The target is the HTH iclR-type domain-containing protein from Amycolatopsis.

Target sequence: MAPEEREAFDKDPLWNSIGQVIWLLRQAERNHLPPLRTIEVASAMRIHQTRASELLNDLERLRRVSARKKGRQVSWSIGPGEL
Starting binder, a 94-residue minibinder: SEEEEEEEELLRNGKFSARQLALILMVLIRNLEQALEAGPPDPLRRFIKMAREVLKAVEKVEGDEDDPQVIRVIKKFAAKLRKVVKRAEASVSS

The two are predicted to dock like this:
Amino acid sequence: MAPEEREAFDKDPLWNSIGQVIWLLRQAERNHLPPLRTIEVASAMRIHQTRASELLNDLERLRRVSARKKGRQVSWSIGPGEL
Amino acid sequence: SEEEEEEEELLRNGKFSARQLALILMVLIRNLEQALEAGPPDPLRRFIKMAREVLKAVEKVEGDEDDPQVIRVIKKFAAKLRKVVKRAEASVSS
């Protein structure tokens, strides 16, 4: 995605999926909820689980979120630099 | 739209847990606040409709949830959502 498209996408309330994921995980942390499952992120954002997984994996690669893996379960929390 | 009707049906049929509803409340508040800043009324009307259905679903689930932390989160964010909905309703009426 071109930088100009990414900036416009990030500012659009209906298309700012990155901002919503970061905000959601930050809110969960602040309210002392355990790390969120991918399906919980998807349902809260009202997007397909595949799309939520793609966003979360991209954000983990950028170190903006952290994945906790226990067997087959993956749970997501805000990255330490995003608090 | 079909997507909105499916979500309303899921809410009405109790398909979301209390924990999931807490998270839905959080995101919906953000959606409404951003839509208020953006200005166009069509996103506001859609989010207001969804917010009303979510608040109805919260009332059905709140009595059944055992985890006091989840209950606390739901009450906190349901109260906040009600305030933001009033602001959004005023905005689409002007």

Every structure and every outcome described here was computed, not measured in a laboratory.

I'd call R19H a loser for binding the target, by a large predicted margin against the reference, meaning the best design so far, here the starting one. Arg19 sits on the binder's helix 2. In the reference it forms a salt bridge with the target's Glu40, lies against Pro34 and Glu40, and hydrogen-bonds to the backbone of Pro35. With His19 the model finds no placement it can trust. Histidine is shorter and carries much less positive charge, so the likely cost is the pairing with Glu40. The starting design remains the reference.

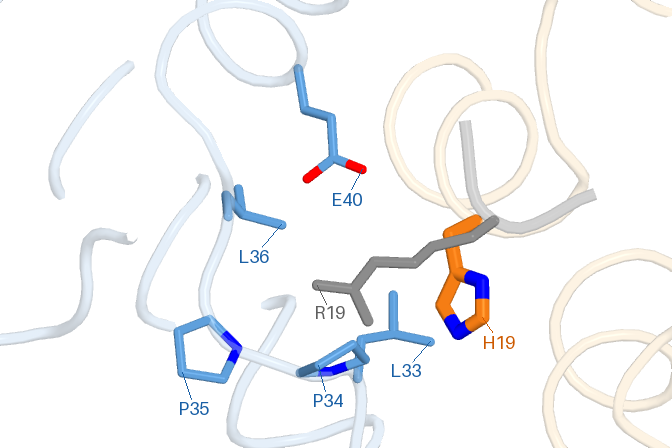
Close-up of R19H, with the old side chain in gray, the new one in orange and the target's Leu33, Pro34, Pro35, Leu36 and Glu40 in blue. Only one of the repeated predictions is pictured each time, with dashes for its possible hydrogen bonds; the discussion ignores those that don't recur across predictions.

Introduced into the binder together, M26R/F77H give a predicted affinity that is severely compromised. Met26, on helix 2, rests on the target's Trp23 and Leu24, while Phe77, on helix 4, rests on the target's Asn31. Neither new side chain has a dependable modelled position. Arg26 puts a charge where an uncharged side chain met a largely hydrophobic surface, which may be part of the problem, but the pair cannot be separated here. The reference is unchanged.

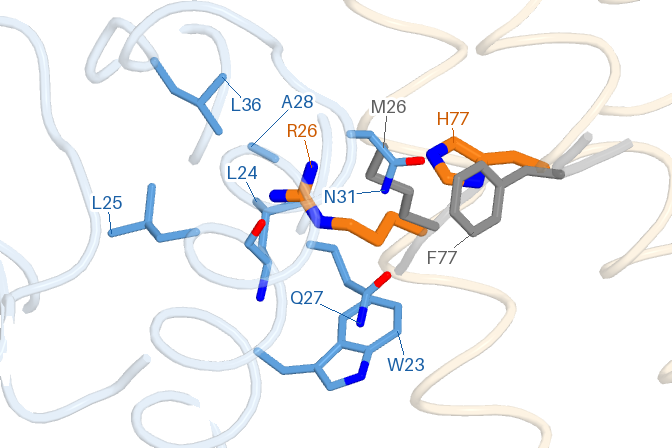
Close-up of M26R/F77H, laid onto the earlier design's pose, with the target's Trp23, Leu24, Leu25, Gln27, Ala28, Asn31 and Leu36.

Following Q20R, the complex with the target is predicted to be far less stable. The binder's Gln20, on helix 2, has only a glancing contact with the target's Ser43 in the reference, and Arg20 cannot be placed with confidence. The replacement adds both length and positive charge, but so slight a starting contact doesn't explain so large a drop. The starting design stays in place.

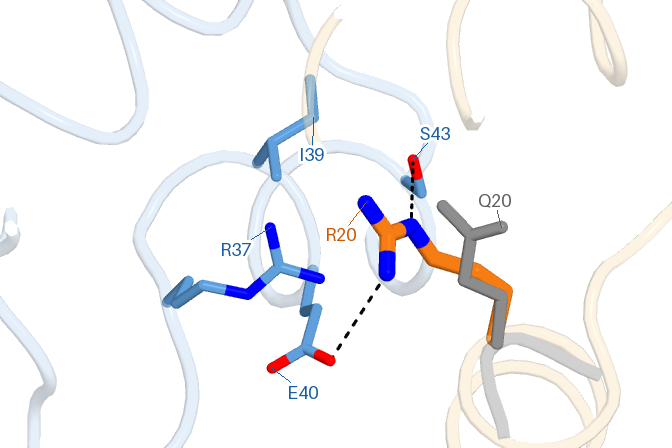
Close-up of Q20R, with the target's Arg37, Ile39, Glu40 and Ser43.

Where V73N is made, this binder's predicted affinity slips, clearly though less drastically than with the variants above. Val73 is on helix 4 and touches the target's Leu33, one hydrophobic side chain against another. Asn73 has no reliable modelled contacts. Its polar amide is probably a poorer partner for leucine than valine is. The reference keeps Val73.

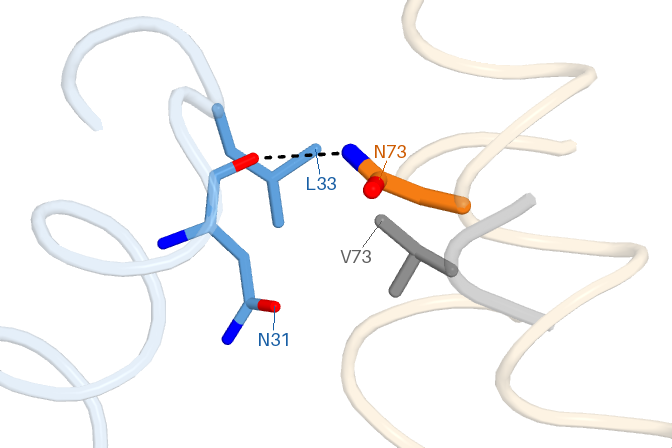
Close-up of V73N, with the target's Asn31 and Leu33.

It is the E7M/V27A variant whose binding to the target is assessed here, and that binding is predicted to be much weaker than the reference's. Glu7, on helix 1, forms a salt bridge with the target's Arg46; Val27, on helix 2, sits against the target's Leu24 and Ala44. The model commits to no position for either replacement. Methionine cannot form a salt bridge, and alanine offers less hydrophobic surface than valine, so either change could plausibly hurt. Their shares remain unknown, and neither is kept.

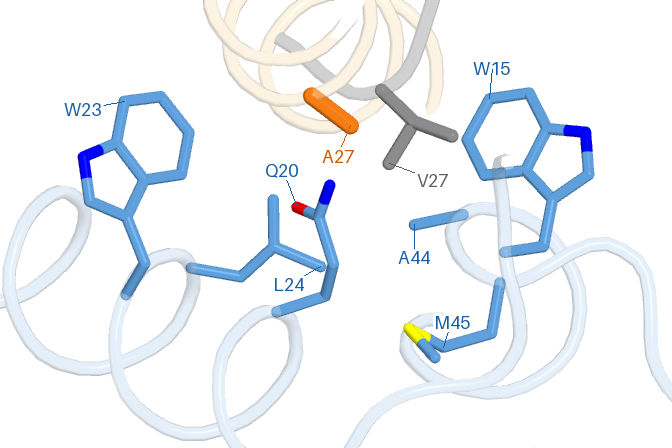
Close-up of V27A, from the variant that also carries E7M, with the target's Trp15, Gln20, Trp23, Leu24, Ala44 and Met45.

I'd call R19I/L23F a loser for binding the target, with a large predicted drop. Both positions are on helix 2. Arg19 has the Glu40 salt bridge already described, and Leu23 packs against the target's Leu24, Leu36 and Glu40. The variant yields no trustworthy arrangement of Ile19 or Phe23. Isoleucine has no charge to offer Glu40, which fits the result for R19H, but the larger Phe23 may contribute as well. Both original residues stay.

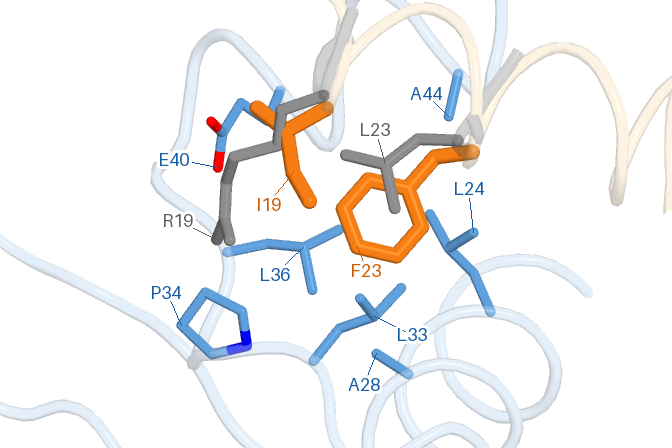
Close-up of R19I/L23F, with the target's Leu24, Ala28, Leu33, Pro34, Leu36, Glu40 and Ala44.

Introduced into the binder, M26T gives a predicted affinity that is badly compromised. This replacement stands alone, so the effect belongs to position 26. Met26 covers parts of the target's Trp23 and Leu24; Thr26 has no settled position in the model. Threonine is smaller and more polar, and probably fills this hydrophobic contact poorly. The reference retains Met26.

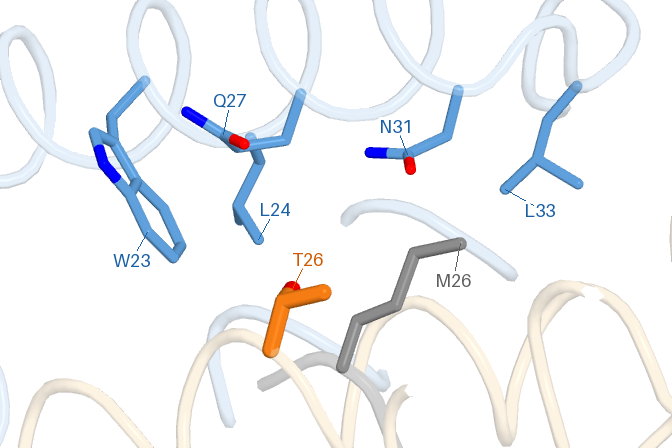
Close-up of M26T, with the target's Trp23, Leu24, Gln27, Asn31 and Leu33.

Following V27W, the complex with the target is predicted to be much less stable. Val27 makes a compact hydrophobic contact with the target's Leu24 and Ala44. Tryptophan is also largely hydrophobic but far bulkier, and the model cannot place it convincingly. A plausible reading is that there is too little room for it here. Val27 remains in the reference.

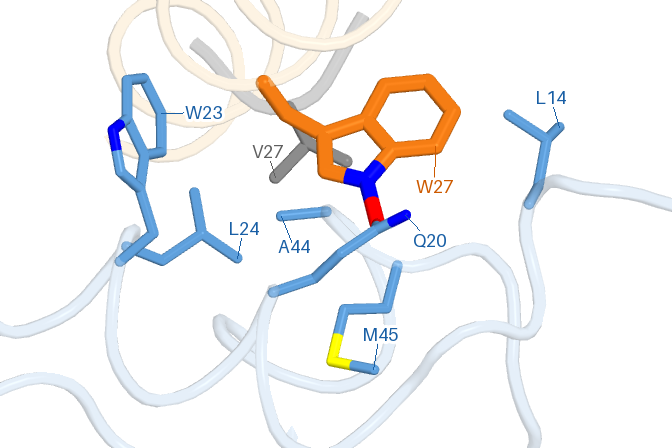
Close-up of V27W, with the target's Leu14, Gln20, Trp23, Leu24, Ala44 and Met45.

Where F77L is made, this binder's predicted affinity slips a long way. Phe77 lies against the target's Asn31 from helix 4, whereas the contacts of Leu77 cannot be read with confidence. Leucine keeps the hydrophobic character but loses the aromatic ring, so hydrophobicity by itself seems not to be enough at this position. The starting design is still the reference.

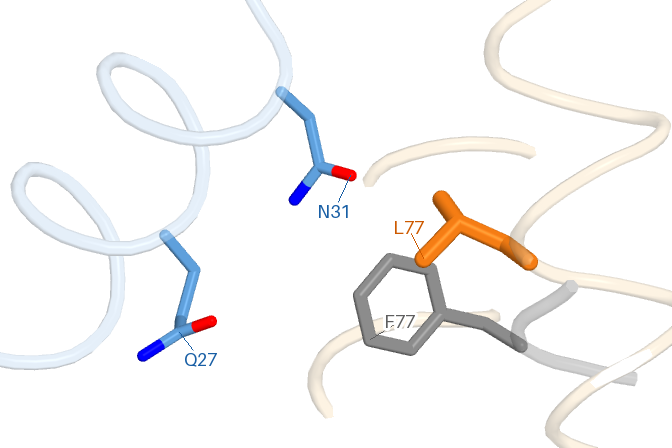
Close-up of F77L, with the target's Gln27 and Asn31.

It is the N31Q variant whose binding to the target is assessed here, and that binding is predicted to be far stronger than the reference's. On helix 2, Asn31 hydrogen-bonds to the target's Gln20; Gln31 hydrogen-bonds to the target's Arg46 instead. Elsewhere, the binder's Glu3 gains a hydrogen bond and packing with the target's His48, and the binder's Gln20 now hydrogen-bonds to the backbone of Glu40, though Leu23 loses its contact with Glu40. Glutamine has the same amide group as asparagine on a longer side chain, and that extra reach may be what helps. N31Q is carried forward, and this design becomes the new reference.

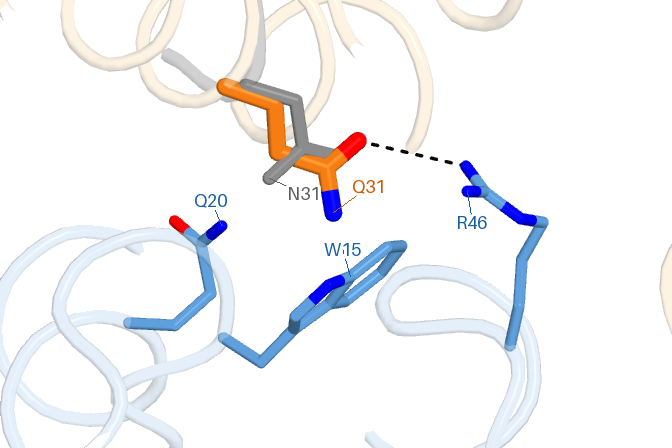
Close-up of N31Q, with the target's Trp15, Gln20 and Arg46.

I'd call Q20M/M50Q a loser for binding the target, by a wide predicted margin. Met20 gives up the hydrogen bond that the binder's Gln20 made to the backbone of Glu40 and packs on the target's Ser43. On helix 3, Met50 hardly met Arg46, and Gln50 now hydrogen-bonds to it. Glu7 gains a salt bridge with the target's Arg37 but comes near the like-charged Glu40, and Glu3 loses His48. Methionine's side chain cannot replace the amide's hydrogen bond, a likely cost, but the two replacements are not tested apart. The N31Q design remains the reference.

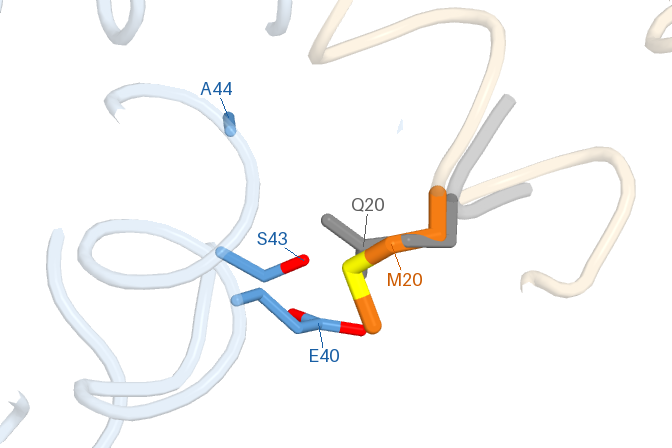
Close-up of Q20M, from the variant that also carries M50Q, with the target's Glu40, Ser43 and Ala44.

Introduced into the binder together, L28A/R30T give a predicted affinity that is heavily compromised. Both are on helix 2. Leu28 has only marginal contact with the target's Arg46, while Arg30 lies along Gly19, Gln20 and Trp23. No firm position emerges for Ala28 or Thr30. Threonine is much shorter than arginine and probably covers less of that surface, though a share of the loss could come from L28A. Neither replacement is kept.

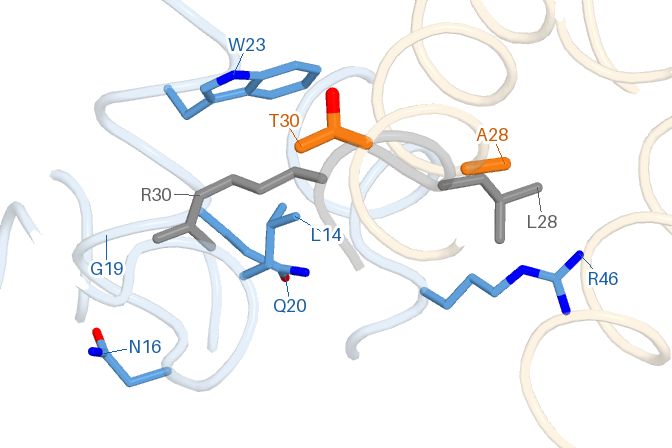
Close-up of L28A/R30T, with the target's Leu14, Asn16, Gly19, Gln20, Trp23 and Arg46.

Following Q20A, the complex with the target is predicted to be far less stable. Alanine has no side-chain amide, so the hydrogen bond to the backbone of Glu40 disappears and only a trace of contact with that residue remains. The whole binding pose shifts too: Glu3 loses His48 and Glu7 loses its packing on Arg46, while Arg19 picks up packing on Glu40 and Met26 on Asn31. Losing the amide is a likely contributor. The reference keeps Gln20.

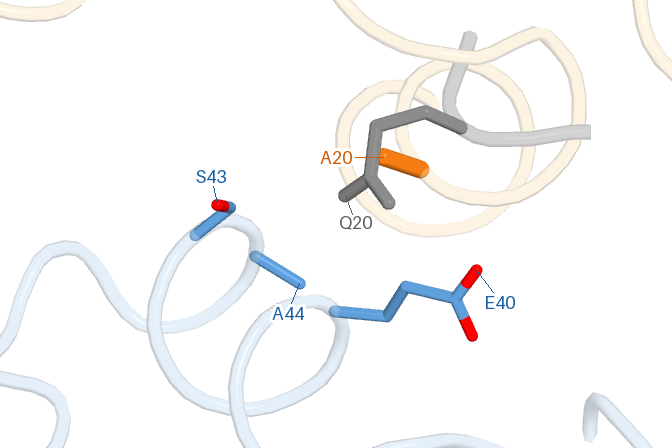
Close-up of Q20A, with the target's Glu40, Ser43 and Ala44.

Where M26I is made, this binder's predicted affinity slips sharply. In the current reference Met26 packs on the target's Trp23, Leu24 and Gln27; Ile26 keeps Trp23 and Gln27 but loses Leu24. The binder's Gln20 switches its hydrogen bond from the backbone of Glu40 to Ser43, and Ile24 loses Ala44, although Phe16 gains Ser43 and Leu23 regains Glu40. Isoleucine is hydrophobic but branched and less flexible, so its shape may suit this surface less well. Met26 stays.

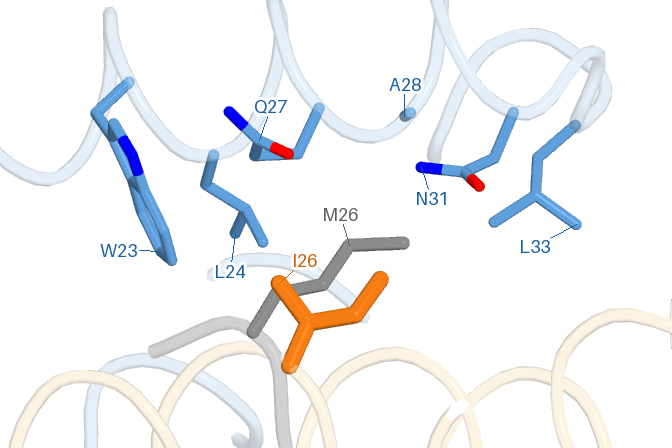
Close-up of M26I, with the target's Trp23, Leu24, Gln27, Ala28, Asn31 and Leu33.

It is the Q31T/F77H variant whose binding to the target is assessed here, and that binding is predicted to be much weaker than the reference's. Gln31 hydrogen-bonds to the target's Arg46, and Phe77 packs on Asn31; neither Thr31 nor His77 takes up a dependable position. Threonine is shorter than glutamine and has no amide, while histidine is more polar than phenylalanine. Either could be responsible, and this variant cannot say which. The reference is unchanged.

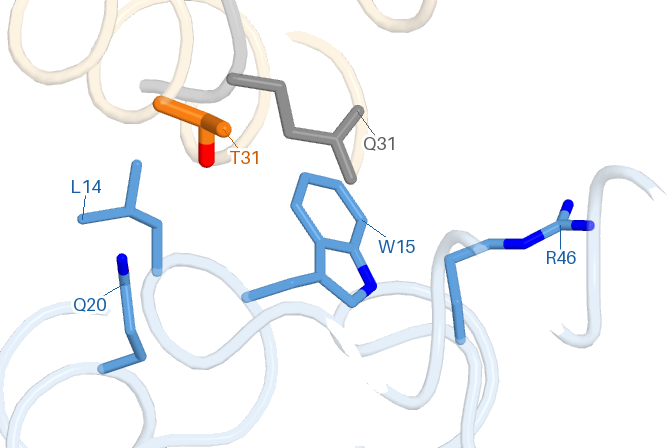
Close-up of Q31T, from the variant that also carries F77H, with the target's Leu14, Trp15, Gln20 and Arg46.

I'd call M26L a loser for binding the target, again with a large predicted loss. Leucine is close to methionine in size and is just as clearly hydrophobic, yet the model gives no reliable view of how it would meet Trp23, Leu24 and Gln27. The difference may lie in methionine's longer, unbranched side chain, but the contacts cannot confirm that. Met26 remains in the reference.

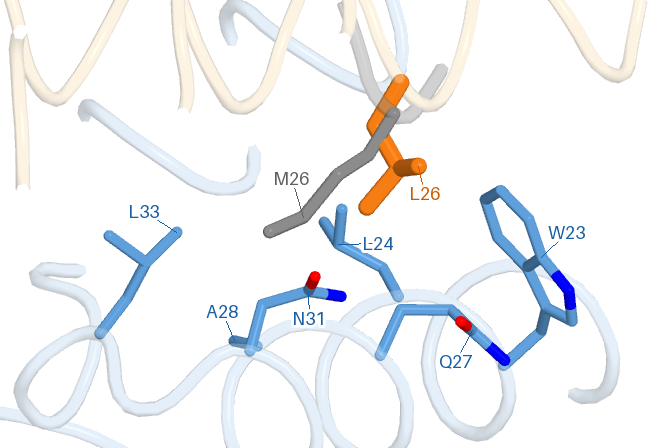
Close-up of M26L, with the target's Trp23, Leu24, Gln27, Ala28, Asn31 and Leu33.

Introduced into the binder, F77K gives a predicted affinity that is greatly compromised. Phe77 packs on the target's Asn31, and the model offers no convincing position for Lys77. The replacement exchanges an aromatic ring for a flexible, positively charged chain, which probably cannot supply the same packing. Phe77 is retained.

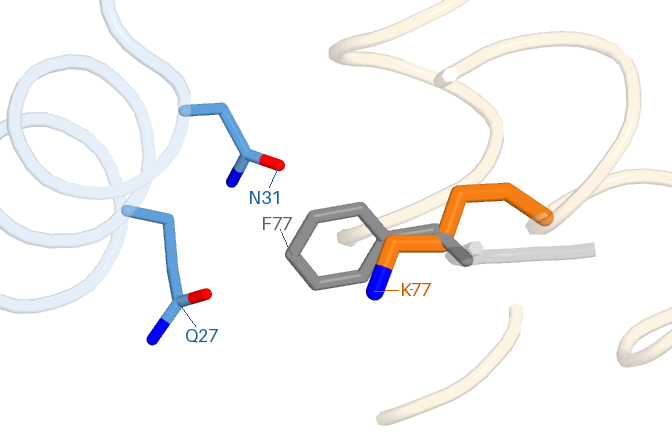
Close-up of F77K, with the target's Gln27 and Asn31.

Following F77Y, the complex with the target is predicted to be much less stable. Tyrosine keeps the aromatic ring and adds a hydroxyl group, but its contacts near Asn31 cannot be resolved reliably. The added polar group may be unwelcome here, and an aromatic ring alone evidently does not satisfy the prediction. The N31Q design is still the reference.

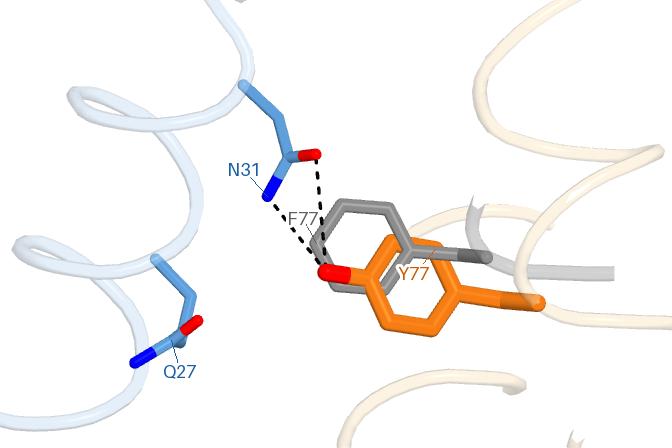
Close-up of F77Y, with the target's Gln27 and Asn31.

Where K80I/K83R are made, this binder's predicted affinity climbs, a clear gain over the reference. Both positions are on helix 4, and neither has a lasting contact with the target before or after. The changes appear elsewhere: Gln31 and Gln34 each hydrogen-bond to the target's Gln20, and Phe77 packs on Gln27, while Glu3 loses His48 and Arg30 loses Gly19. Lys80 gives up its charge for a hydrophobic side chain, while Arg83 stays positive. The contacts don't show how these replacements produce the gain, or which one matters. Both are carried forward.

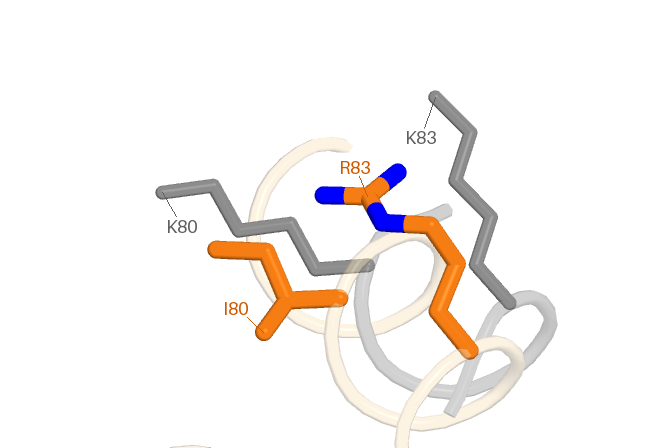
Close-up of K80I/K83R, where no target residue is close enough to be drawn.

The overall best is therefore the design carrying N31Q, K80I and K83R, predicted to bind far better than the starting design.

Final binder sequence: SEEEEEEEELLRNGKFSARQLALILMVLIRQLEQALEAGPPDPLRRFIKMAREVLKAVEKVEGDEDDPQVIRVIKKFAAILRRVVKRAEASVSS

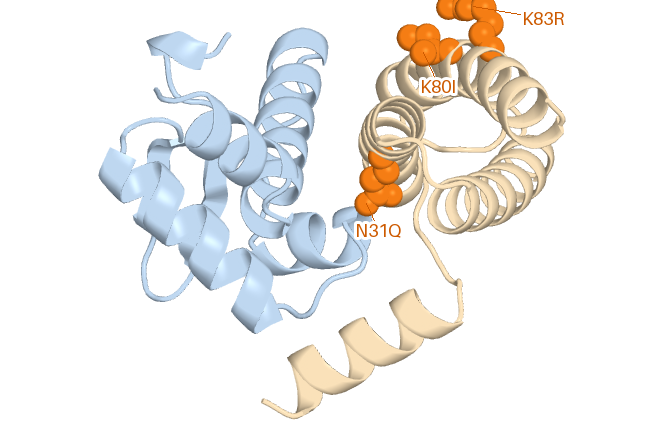
The whole final complex, with the target in pale blue, the binder in pale orange and the side chains that differ from the start as orange spheres.

What the predictions favor is a binder whose helix 2 carries most of the interface, with helix 4 supporting it around the target's Asn31. Position 26 wants methionine against Trp23 and Leu24: threonine, isoleucine and leucine each fail alone, so being hydrophobic is not sufficient. Position 27 favors a compact hydrophobic residue such as valine. Tryptophan is clearly disfavored, and alanine is doubtful, having been tried only alongside E7M. Position 19 favors arginine, whose positive charge pairs with Glu40.

Position 20 favors glutamine, since arginine and alanine both do badly alone, and methionine does so beside M50Q. Position 31 favors glutamine over asparagine, with a hydrogen-bonding partner that varies between Arg46 and Gln20; threonine was tried there only with F77H. On helix 4, position 77 wants phenylalanine itself, as leucine, lysine and tyrosine all lose heavily, and position 73 prefers valine to asparagine.

Leu23, Arg30 and Glu7 make sensible contacts worth keeping, but their replacements were tested only in pairs, so the evidence for each is weaker. The gain from K80I/K83R suggests that positions away from the interface deserve attention too, though its cause is unresolved. Above all, the predictions warn against trading away the charge at position 19, the amide at position 20, or the particular shapes of Met26 and Phe77.